# Nanobody substitutions at the interface with an ArsR family regulator

The target was an ArsR family transcriptional regulator from Candidatus Aenigmatarchaeota archaeon.

Target sequence: MSWRLFVSDSDPYRKLLREYEVLVLDFFEDRRGVWVTARDVWEYVDERLGGETGFPRMVILSLLKRLVEAGIIENRKEERAGRVYSYYLMPRT

Starting nanobody, numbered sequentially along the chain: EVQLVESGGGLVQAGGSLRLFCAASGFTLSNSDVAWLRQAPGKRREWVALILDDGETDYADSVKDRFTISRDNAKNTVSLQMNSLKPEDTAIYFCARMDDNFNILWGQGTQVTVSS

Here is the predicted structure of the unmutated complex.
């Protein structure tokens, strides 16, 4: 299965998307078997990229959707106090 | 030919309300994740709110409980209802959409000015 789900190397934006993809996968690899939120992922990436342009949350959510579609991570929704929360898991190998 | 156009900006007094609209032409927003961002003078562009294609929403902590993002598929628009406005909310507001291939389309922005 290809880890390069959707990103071309041909331009600066696509190069930045690859950096996001690498960090997101690194986050999950270190936390196999642990349920996490999109905010956990976003904070990890933001901390390492040192202040972004204000767009990484949408990028992170889109990457998470793609990783779920590819079967690389799992998604579970929980309802708390009338609000739905999404959790993500990379299973143990 | 494919574009997003923001509207609804203007001058409003602190404590007031304003509703912004993001209209798409040349494509359908219903299959897109859409975000609102803002940029104040001398500051970096910051995320404000987003709505996913399944209707899930999220907000920056600074605007949570004051702003509401919503989608109107019949009008091919996304809107941002802004209540209890503060001078700190003064900025150019942009909408953006990301497709399934991570292509980003930006609007041109609409000015919001909140007077004290």
């Amino acid at each position: 299965m290809s880890w390069r789900l959707f990103v071309s190397d041909s331009d600066p934006y696509r190069k930045l998307l690859r950096e996001y993809e690498v960090l997101v996968l690194d986050f999950f690899e270190d936390r196999r078997g642990v349920w996490v939120t999109a905010r956990d992922v976003w904070e990890y990436v933001d901390e390492r990229l040192g202040g972004e342009t204000g767009f990484p949350r949408m990028v992170i959510l889109s990457l998470l959707k793609r990783l779920v579609e590819a079967g690389i991570i799992e998604n579970r929704k929980e309802e708390r106090a009338g609000r739905v929360y999404s959790y993500y898991l990379m299973p143990r190998t | 030919e494919v574009q997003l156009v923001e509207s609804g900006g203007g001058l409003v007094q602190a404590g007031g309300s304003l509703r912004l609209f993001c209209a798409a032409s040349g494509f359908t927003l219903s299959n897109s994740d859409v975000a609102w961002l803002r940029q104040a003078p001398g500051k970096r562009r910051e995320w404000v709110a987003l709505i996913l294609d399944d209707g899930e929403t999220d907000y920056a902590d600074s605007v949570k409980d004051r702003f509401t993002i919503s989608r109107d598929n019949a009008k091919n628009t996304v809107s941002l209802q802004m209540n209890s406005l503060k001078p700190e909310d003064t900025a150019i507001y942009f909408c953006a959409r990301m497709d399934d291939n991570f292509n980003i389309l930006w609007g041109q922005g609409t000015q919001v000015t909140v007077s004290s």

All structures and binding effects described here are computed predictions, not experimental findings.

## CDR3 and position 58 of CDR2

The first candidate, p.Asp100Glu + p.Phe102Leu + p.Asn103Leu, scored below the parent sequence, the best design so far, in predicted binding. In the parent's CDR3, Phe102 lay among the target's Phe6, Leu17, Ser62, Leu63 and Arg66, with a backbone hydrogen bond to Tyr13. Asp100 made a backbone hydrogen bond to target Arg66, and Asn103 hydrogen-bonded to target Arg14. The candidate could not be placed reliably, so no single substitution could be blamed.

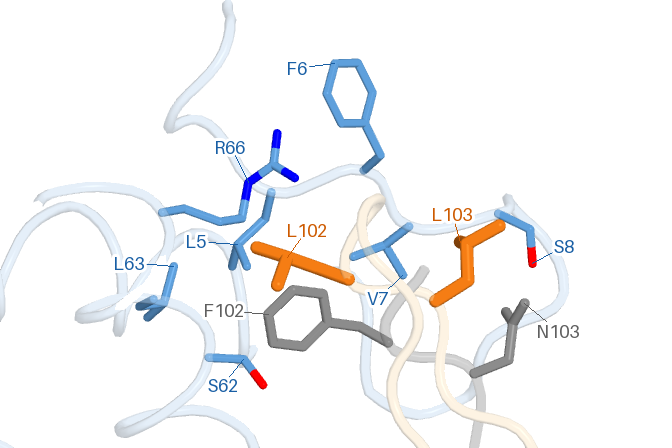
Substitutions p.Phe102Leu + p.Asn103Leu near target Phe6, Ser62, Leu63 and Arg66, with old side chains gray, new ones orange and target residues blue. Dashes in these pictures mark polar contacts in a single prediction; the discussion ignores those that don't recur across predictions.

With p.Asp58Gly + p.Asp100Asn + p.Phe102Arg, computed binding went down. Glycine could not keep the salt bridge between CDR2 Asp58 and target Arg57, and arginine brought a positive charge to a largely nonpolar site beside target Arg66. Either may have mattered, but the modelled complex was too uncertain to tell.

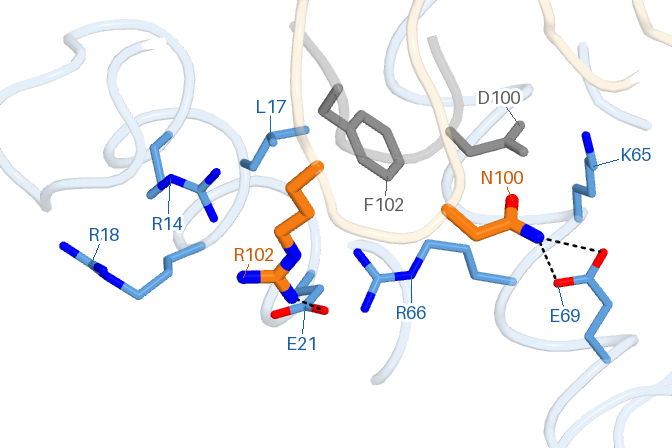
Substitutions p.Asp100Asn + p.Phe102Arg near target Arg14, Leu17 and Arg66.

On its own, p.Asp58His was predicted to be neutral. The salt bridge to target Arg57 gave way to packing against target Trp42. That ion pair therefore seemed replaceable, at least by a ring with another contact to offer.

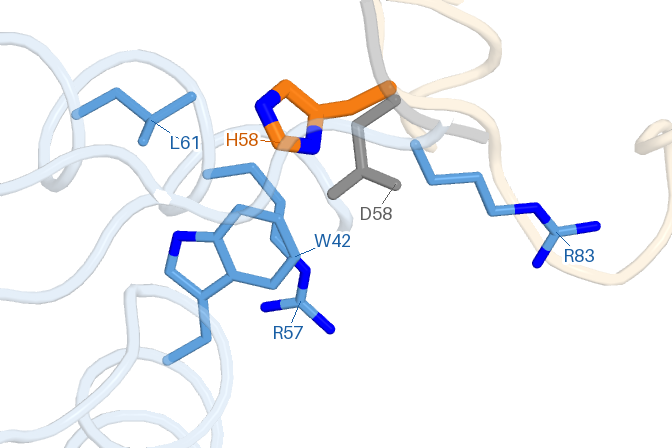
Substitution p.Asp58His near target Trp42, Arg57 and Leu61.

Predicted affinity held about steady with p.Asn101Gln. This CDR3 residue bonded to target Arg14 through its backbone, which probably explained why a longer amide was tolerated. The neighbouring Phe102 lost its contact with target Phe6 at no evident cost.

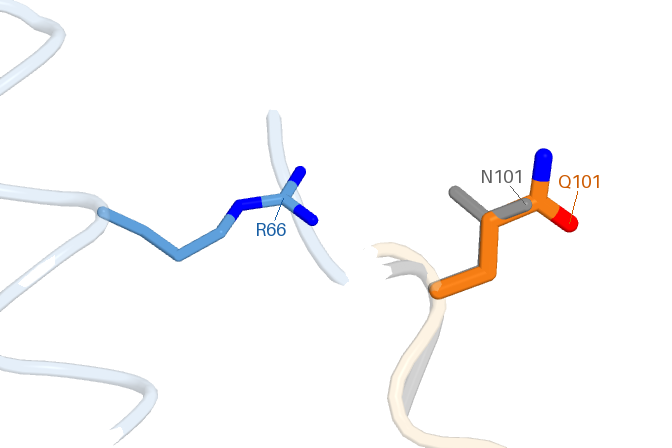
Substitution p.Asn101Gln beside target Arg66.

The combination p.Asp33Glu + p.Asp100Ser + p.Phe102Trp was predicted to be deleterious. In CDR1, Asp33 had hydrogen-bonded to target Ser62 and paired with target Lys65. Glutamate kept the charge but changed its reach, while tryptophan demanded more room than Phe102. No dependable pose emerged to show whether either was the difficulty.

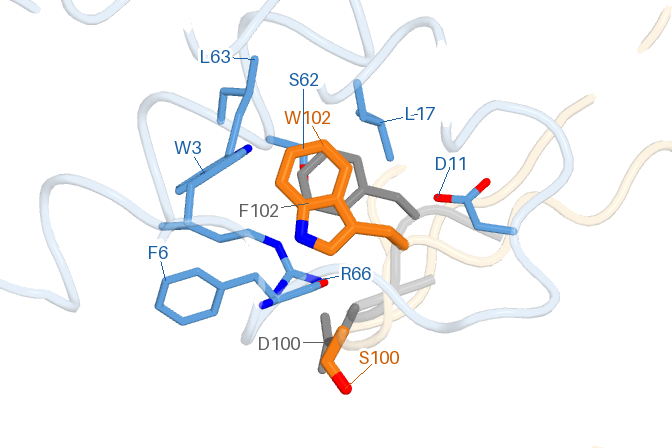
Substitutions p.Asp100Ser + p.Phe102Trp near target Phe6, Leu17, Leu63 and Arg66.

## Position 52 and the CDR3 loop

For p.Leu52Gln + p.Ala96Leu + p.Phe102Glu, computed binding was essentially unchanged, although the nanobody shifted. In CDR2, Gln52 kept leucine's contact with target Leu61 and added a hydrogen bond to target Lys65. In CDR3, Leu96 packed against target Met58, which alanine had only grazed. Glu102 traded the ring's broad contacts for a hydrogen bond to target Ser62 and a salt bridge and packing with target Arg66.

Binder residues 100 and 101 lost their backbone bonds, while binder Glu56 gained contacts with the target strand from Val84 to Ser86. Gains and losses apparently balanced, and the parent sequence was kept.

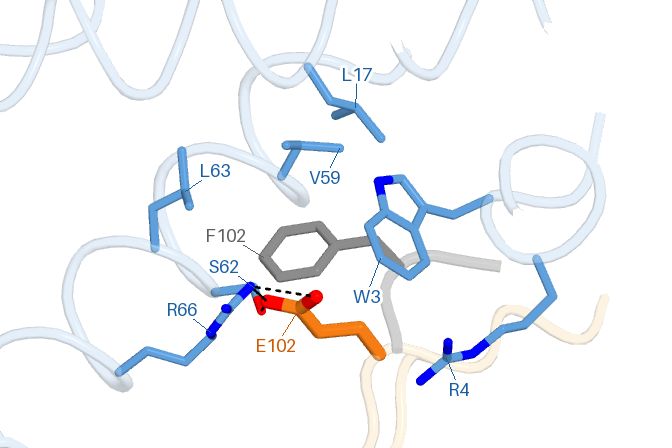
Substitution p.Phe102Glu near target Leu17, Ser62 and Arg66.

The candidate p.Leu52Ala + p.Asp100Ser + p.Phe102Val scored level with the parent in predicted binding, also in a shifted pose. Ala52 hardly reached target Leu61, Ser100 no longer bonded to target Arg66, and Val102 packed only against target Leu17. The binder also lost the Leu50 contact with target Leu61 and the Asn103 bond to target Arg14. New packing of binder Asp33 on target Leu61 and a backbone bond from binder Tyr59 to target Arg39 may have compensated. Phe102 was evidently not indispensable in every pose.

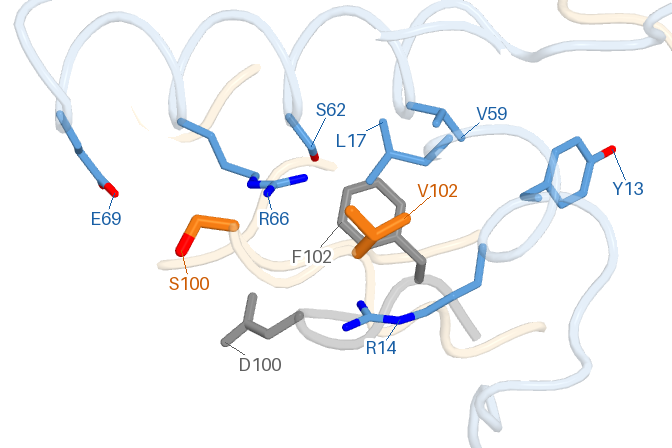
Substitutions p.Asp100Ser + p.Phe102Val near target Leu17, Ser62 and Arg66.

Predicted affinity fell with p.Leu52Phe + p.Asn101Ser. The parent's Leu52 had rested on target Leu61, and its Asn101 had held target Arg14 through the backbone. Phenylalanine remained hydrophobic and serine could in principle make the same bond, so the old contacts did not explain the drop. The new ones could not be modelled with confidence.

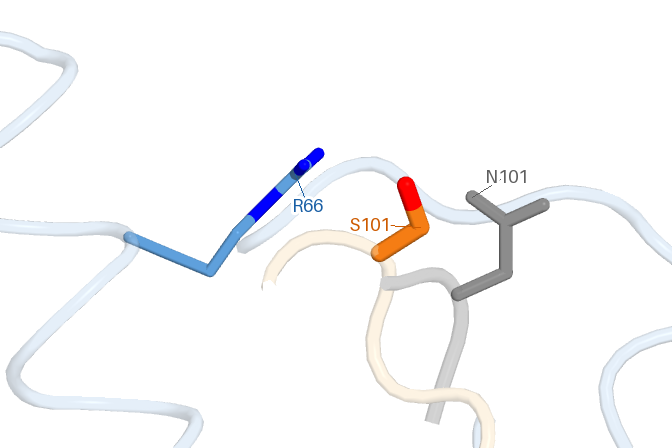
Substitution p.Asn101Ser beside target Arg66.

Next came p.Ala35Val + p.Asn103Asp + p.Ile104Trp, for which computed binding went down. Ala35 of CDR1 had sat against target Met58, and Ile104 of CDR3 against target Tyr13 and Phe55. Larger side chains may have crowded this hydrophobic patch, but the candidate also placed a charge on the binder's partner for target Arg14. Its placement was too doubtful to separate these effects.

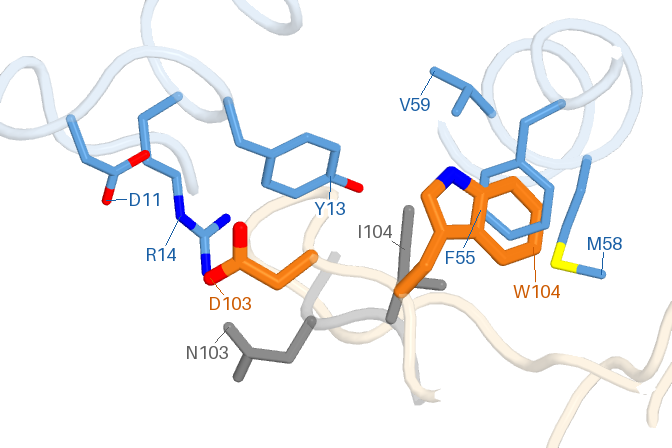
Substitutions p.Asn103Asp + p.Ile104Trp, laid onto the parent's pose, near target Tyr13, Arg14 and Phe55.

The single substitution p.Phe102Arg was predicted to be deleterious and gave no reliable pose. Here the effect belonged to position 102 alone. Since valine and glutamate had been accommodated alongside other changes, losing the ring was probably not the whole story. A long, positive side chain plausibly clashed in character with target Leu17 and Leu63 and was repelled by target Arg66.

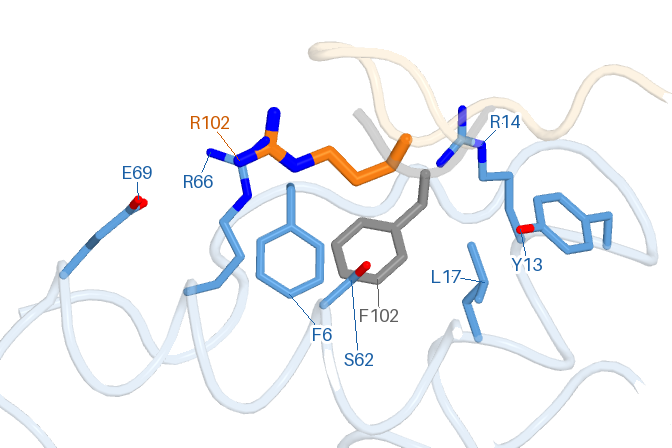
Substitution p.Phe102Arg, laid onto the parent's pose, near target Phe6, Leu17 and Arg66.

In predicted binding, p.Asp53Ser + p.Asn101Asp + p.Phe102Pro scored below the parent. Asp53 of CDR2 had only brushed target Lys65, whereas binder residues 101 and 102 had made backbone bonds to target Arg14 and Tyr13. Proline restricts the backbone and lacks an amide hydrogen, so it may have distorted that stretch, although the uncertain model could not confirm this.

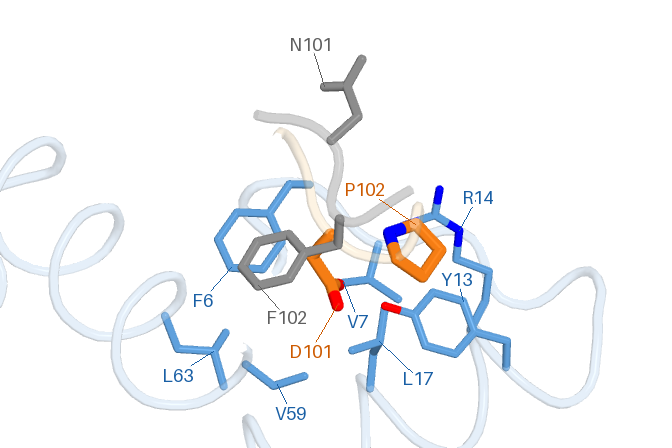
Substitutions p.Asn101Asp + p.Phe102Pro, laid onto the parent's pose, near target Tyr13, Arg14 and Leu17.

## CDR2 beside the target's Leu61 and Lys77

With p.Leu52Phe + p.Glu56Asp + p.Asp58Glu, predicted affinity rose sharply, and this candidate became the parent sequence. The pose shifted, and Phe52 covered target Lys65 as well as Leu61. Asp56 paired with both target Lys65 and Lys77, where glutamate had reached only Lys77. Glu58 left target Arg57 to pack on Leu61, form a salt bridge with Lys77 and hydrogen-bond to Ser86.

In the binder framework, Arg45 gained a main-chain bond with target Gly54, and Trp47 settled against target Leu61. These gains apparently outweighed the loss of the binder Asp33 bridge to target Lys65 and the approach of binder Asp53 to the similarly charged target Glu69. Because p.Leu52Phe had also appeared in a candidate with lower predicted affinity, its value probably depended on its neighbours. No one substitution could take the credit.

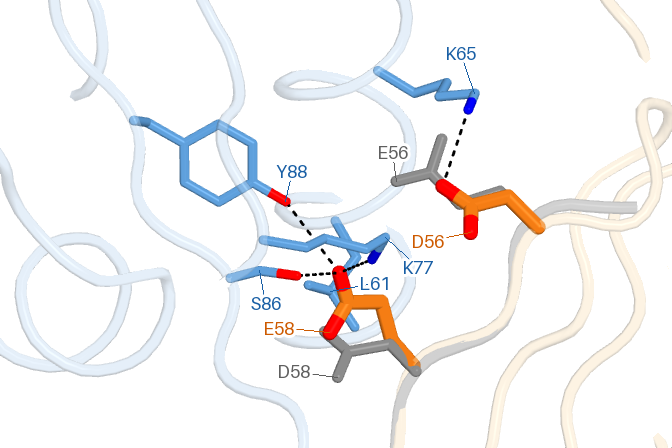
Substitutions p.Glu56Asp + p.Asp58Glu near target Leu61, Lys65, Lys77 and Ser86, with the old binder laid onto the new pose.

## CDR3 beside the target's Phe55, Met58 and Arg14

The pair p.Ala96Val + p.Ile104Pro was predicted to be beneficial and was carried forward. In the parent's new pose, Ala96 had touched target Met58, and Ile104 target Phe55. Val96 reached both of those residues, while Pro104 lay against target Tyr13 and Phe55. Binder Leu37 and Met98 also gained contact with target Phe55, and binder Leu50 with target Met58. Compact nonpolar side chains seemed to let this patch close more snugly, though the two substitutions were not tested separately.

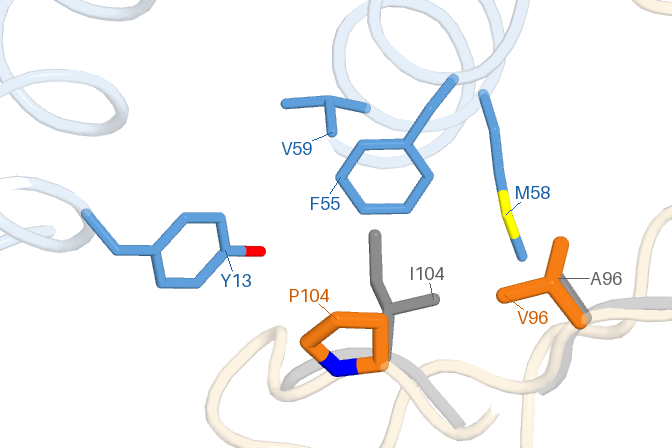
Substitutions p.Ala96Val + p.Ile104Pro near target Tyr13, Phe55 and Met58.

Computed binding went up with p.Met98Leu, which joined the parent sequence. Leucine packed against the same target residues as methionine, namely Phe55, Met58 and Val59, and binder Thr57 gained a backbone bond to target Lys77. With the local partners unchanged, a branched and less flexible side chain may simply have fitted them better.

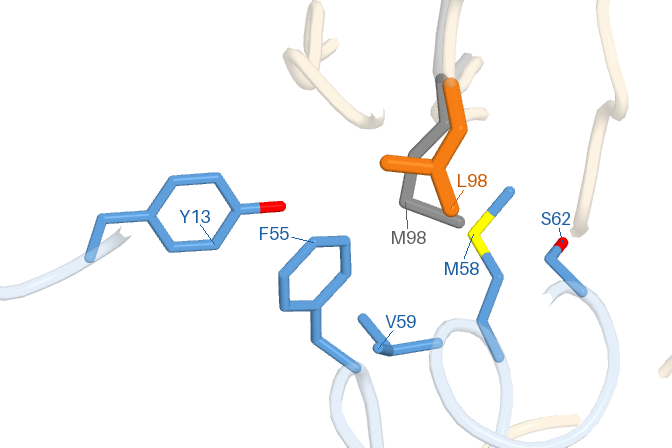
Substitution p.Met98Leu near target Phe55, Met58 and Val59.

Introducing p.Asn103Asp made predicted affinity fall steeply. The hydrogen bond to target Arg14 became a salt bridge, which looked attractive locally. Elsewhere, however, binder Trp47 lost its packing on target Trp42, and binder Asp56 and Thr57 both lost their hold on target Lys77. The new ion pair may have pulled the nanobody out of register, or failed to repay the cost of stripping water from a charge.

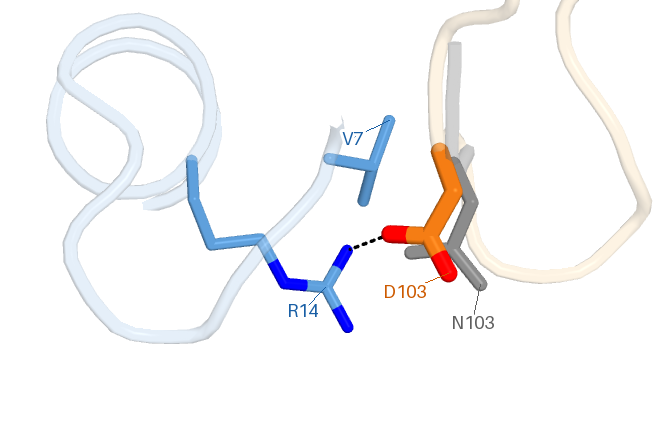
Substitution p.Asn103Asp near target Val7 and Arg14, with the old binder laid onto the new pose.

## Positions 58, 97 and 52

The candidate p.Glu58Ile + p.Arg97Tyr scored far below the parent in predicted binding, with no trustworthy pose. Isoleucine could not reproduce the bonds from Glu58 to target Lys77 and Ser86. Arg97 of CDR3 had made only marginal contact with target Met58, so position 58 was the likelier cause, but an effect of tyrosine on the loop could not be excluded.

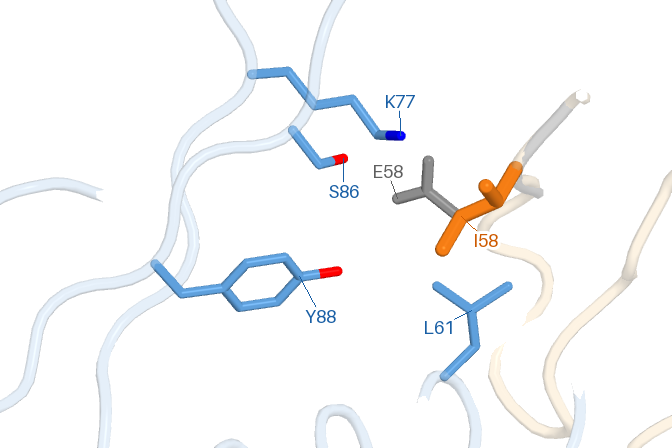
Substitution p.Glu58Ile, laid onto the parent's pose, near target Leu61, Lys77 and Ser86.

For p.Phe52Ile, computed binding went down markedly. Isoleucine still touched target Leu61 but no longer packed on Lys65, which gained a salt bridge with binder Asp53. Binder Asp33 lost its bridge to target Arg66, and framework Arg44 and Arg45 lost their bonds to target Gly51 and Thr53. In this pose, the broad ring appeared to support contacts well beyond its own.

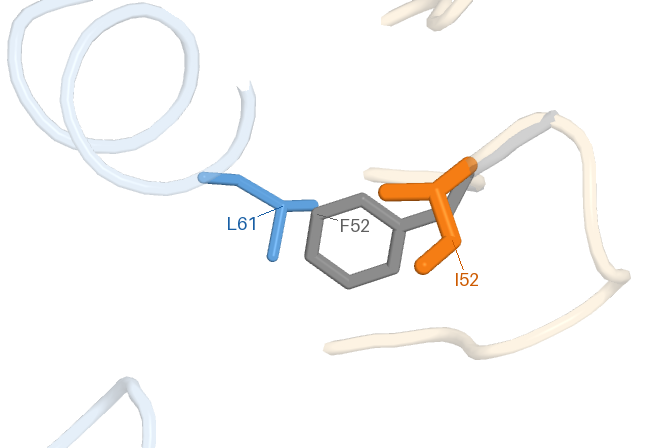
Substitution p.Phe52Ile beside target Leu61, with the old binder laid onto the new pose.

## What this target wants from a binder

The best design carried p.Leu52Phe + p.Glu56Asp + p.Asp58Glu + p.Ala96Val + p.Met98Leu + p.Ile104Pro. Its interface was modelled with confidence, and its predicted binding was far above that of the start.

Final sequence: EVQLVESGGGLVQAGGSLRLFCAASGFTLSNSDVAWLRQAPGKRREWVALIFDDGDTEYADSVKDRFTISRDNAKNTVSLQMNSLKPEDTAIYFCVRLDDNFNPLWGQGTQVTVSS

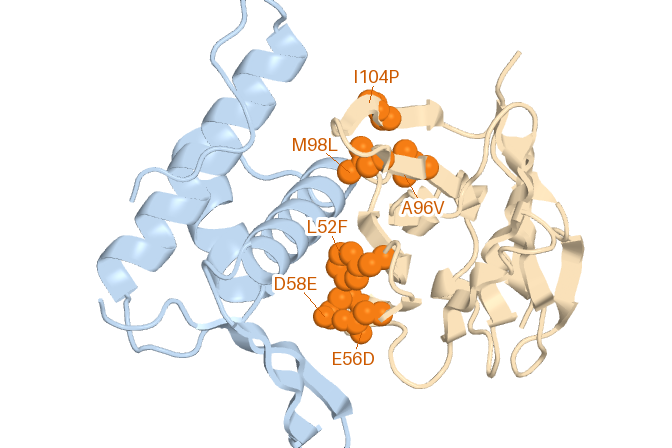
The whole final complex, with the target pale blue, the binder pale orange and side chains that differ from the start as orange spheres.

The predictions favored compact hydrophobic side chains over the target's Tyr13, Phe55, Met58 and Val59, supplied by binder Val96, Leu98 and Pro104 and supported by Ala35, Leu37, Leu50 and Trp106. In CDR2, they favored an aromatic ring at 52 across target Leu61 and Lys65, together with Asp56 facing target Lys65 and Lys77, and Glu58 facing Lys77 and Ser86. Binder framework residues 44 to 47 held the target loop from Gly51 to Gly54. In CDR3, Phe102 remained the preferred occupant of the site around target Phe6, Leu17 and Leu63, with a neutral amide at 103 beside target Arg14.

The clearest substitutions to avoid were arginine at 102 and, in the final pose, aspartate at 103 and isoleucine at 52. Added bulk at 35 and 104 and loss of the acid at 58 in that pose were also suspect, but only from combined changes. Overall, the predictions favored side chains that preserved contacts across the whole interface over those that merely added a local salt bridge.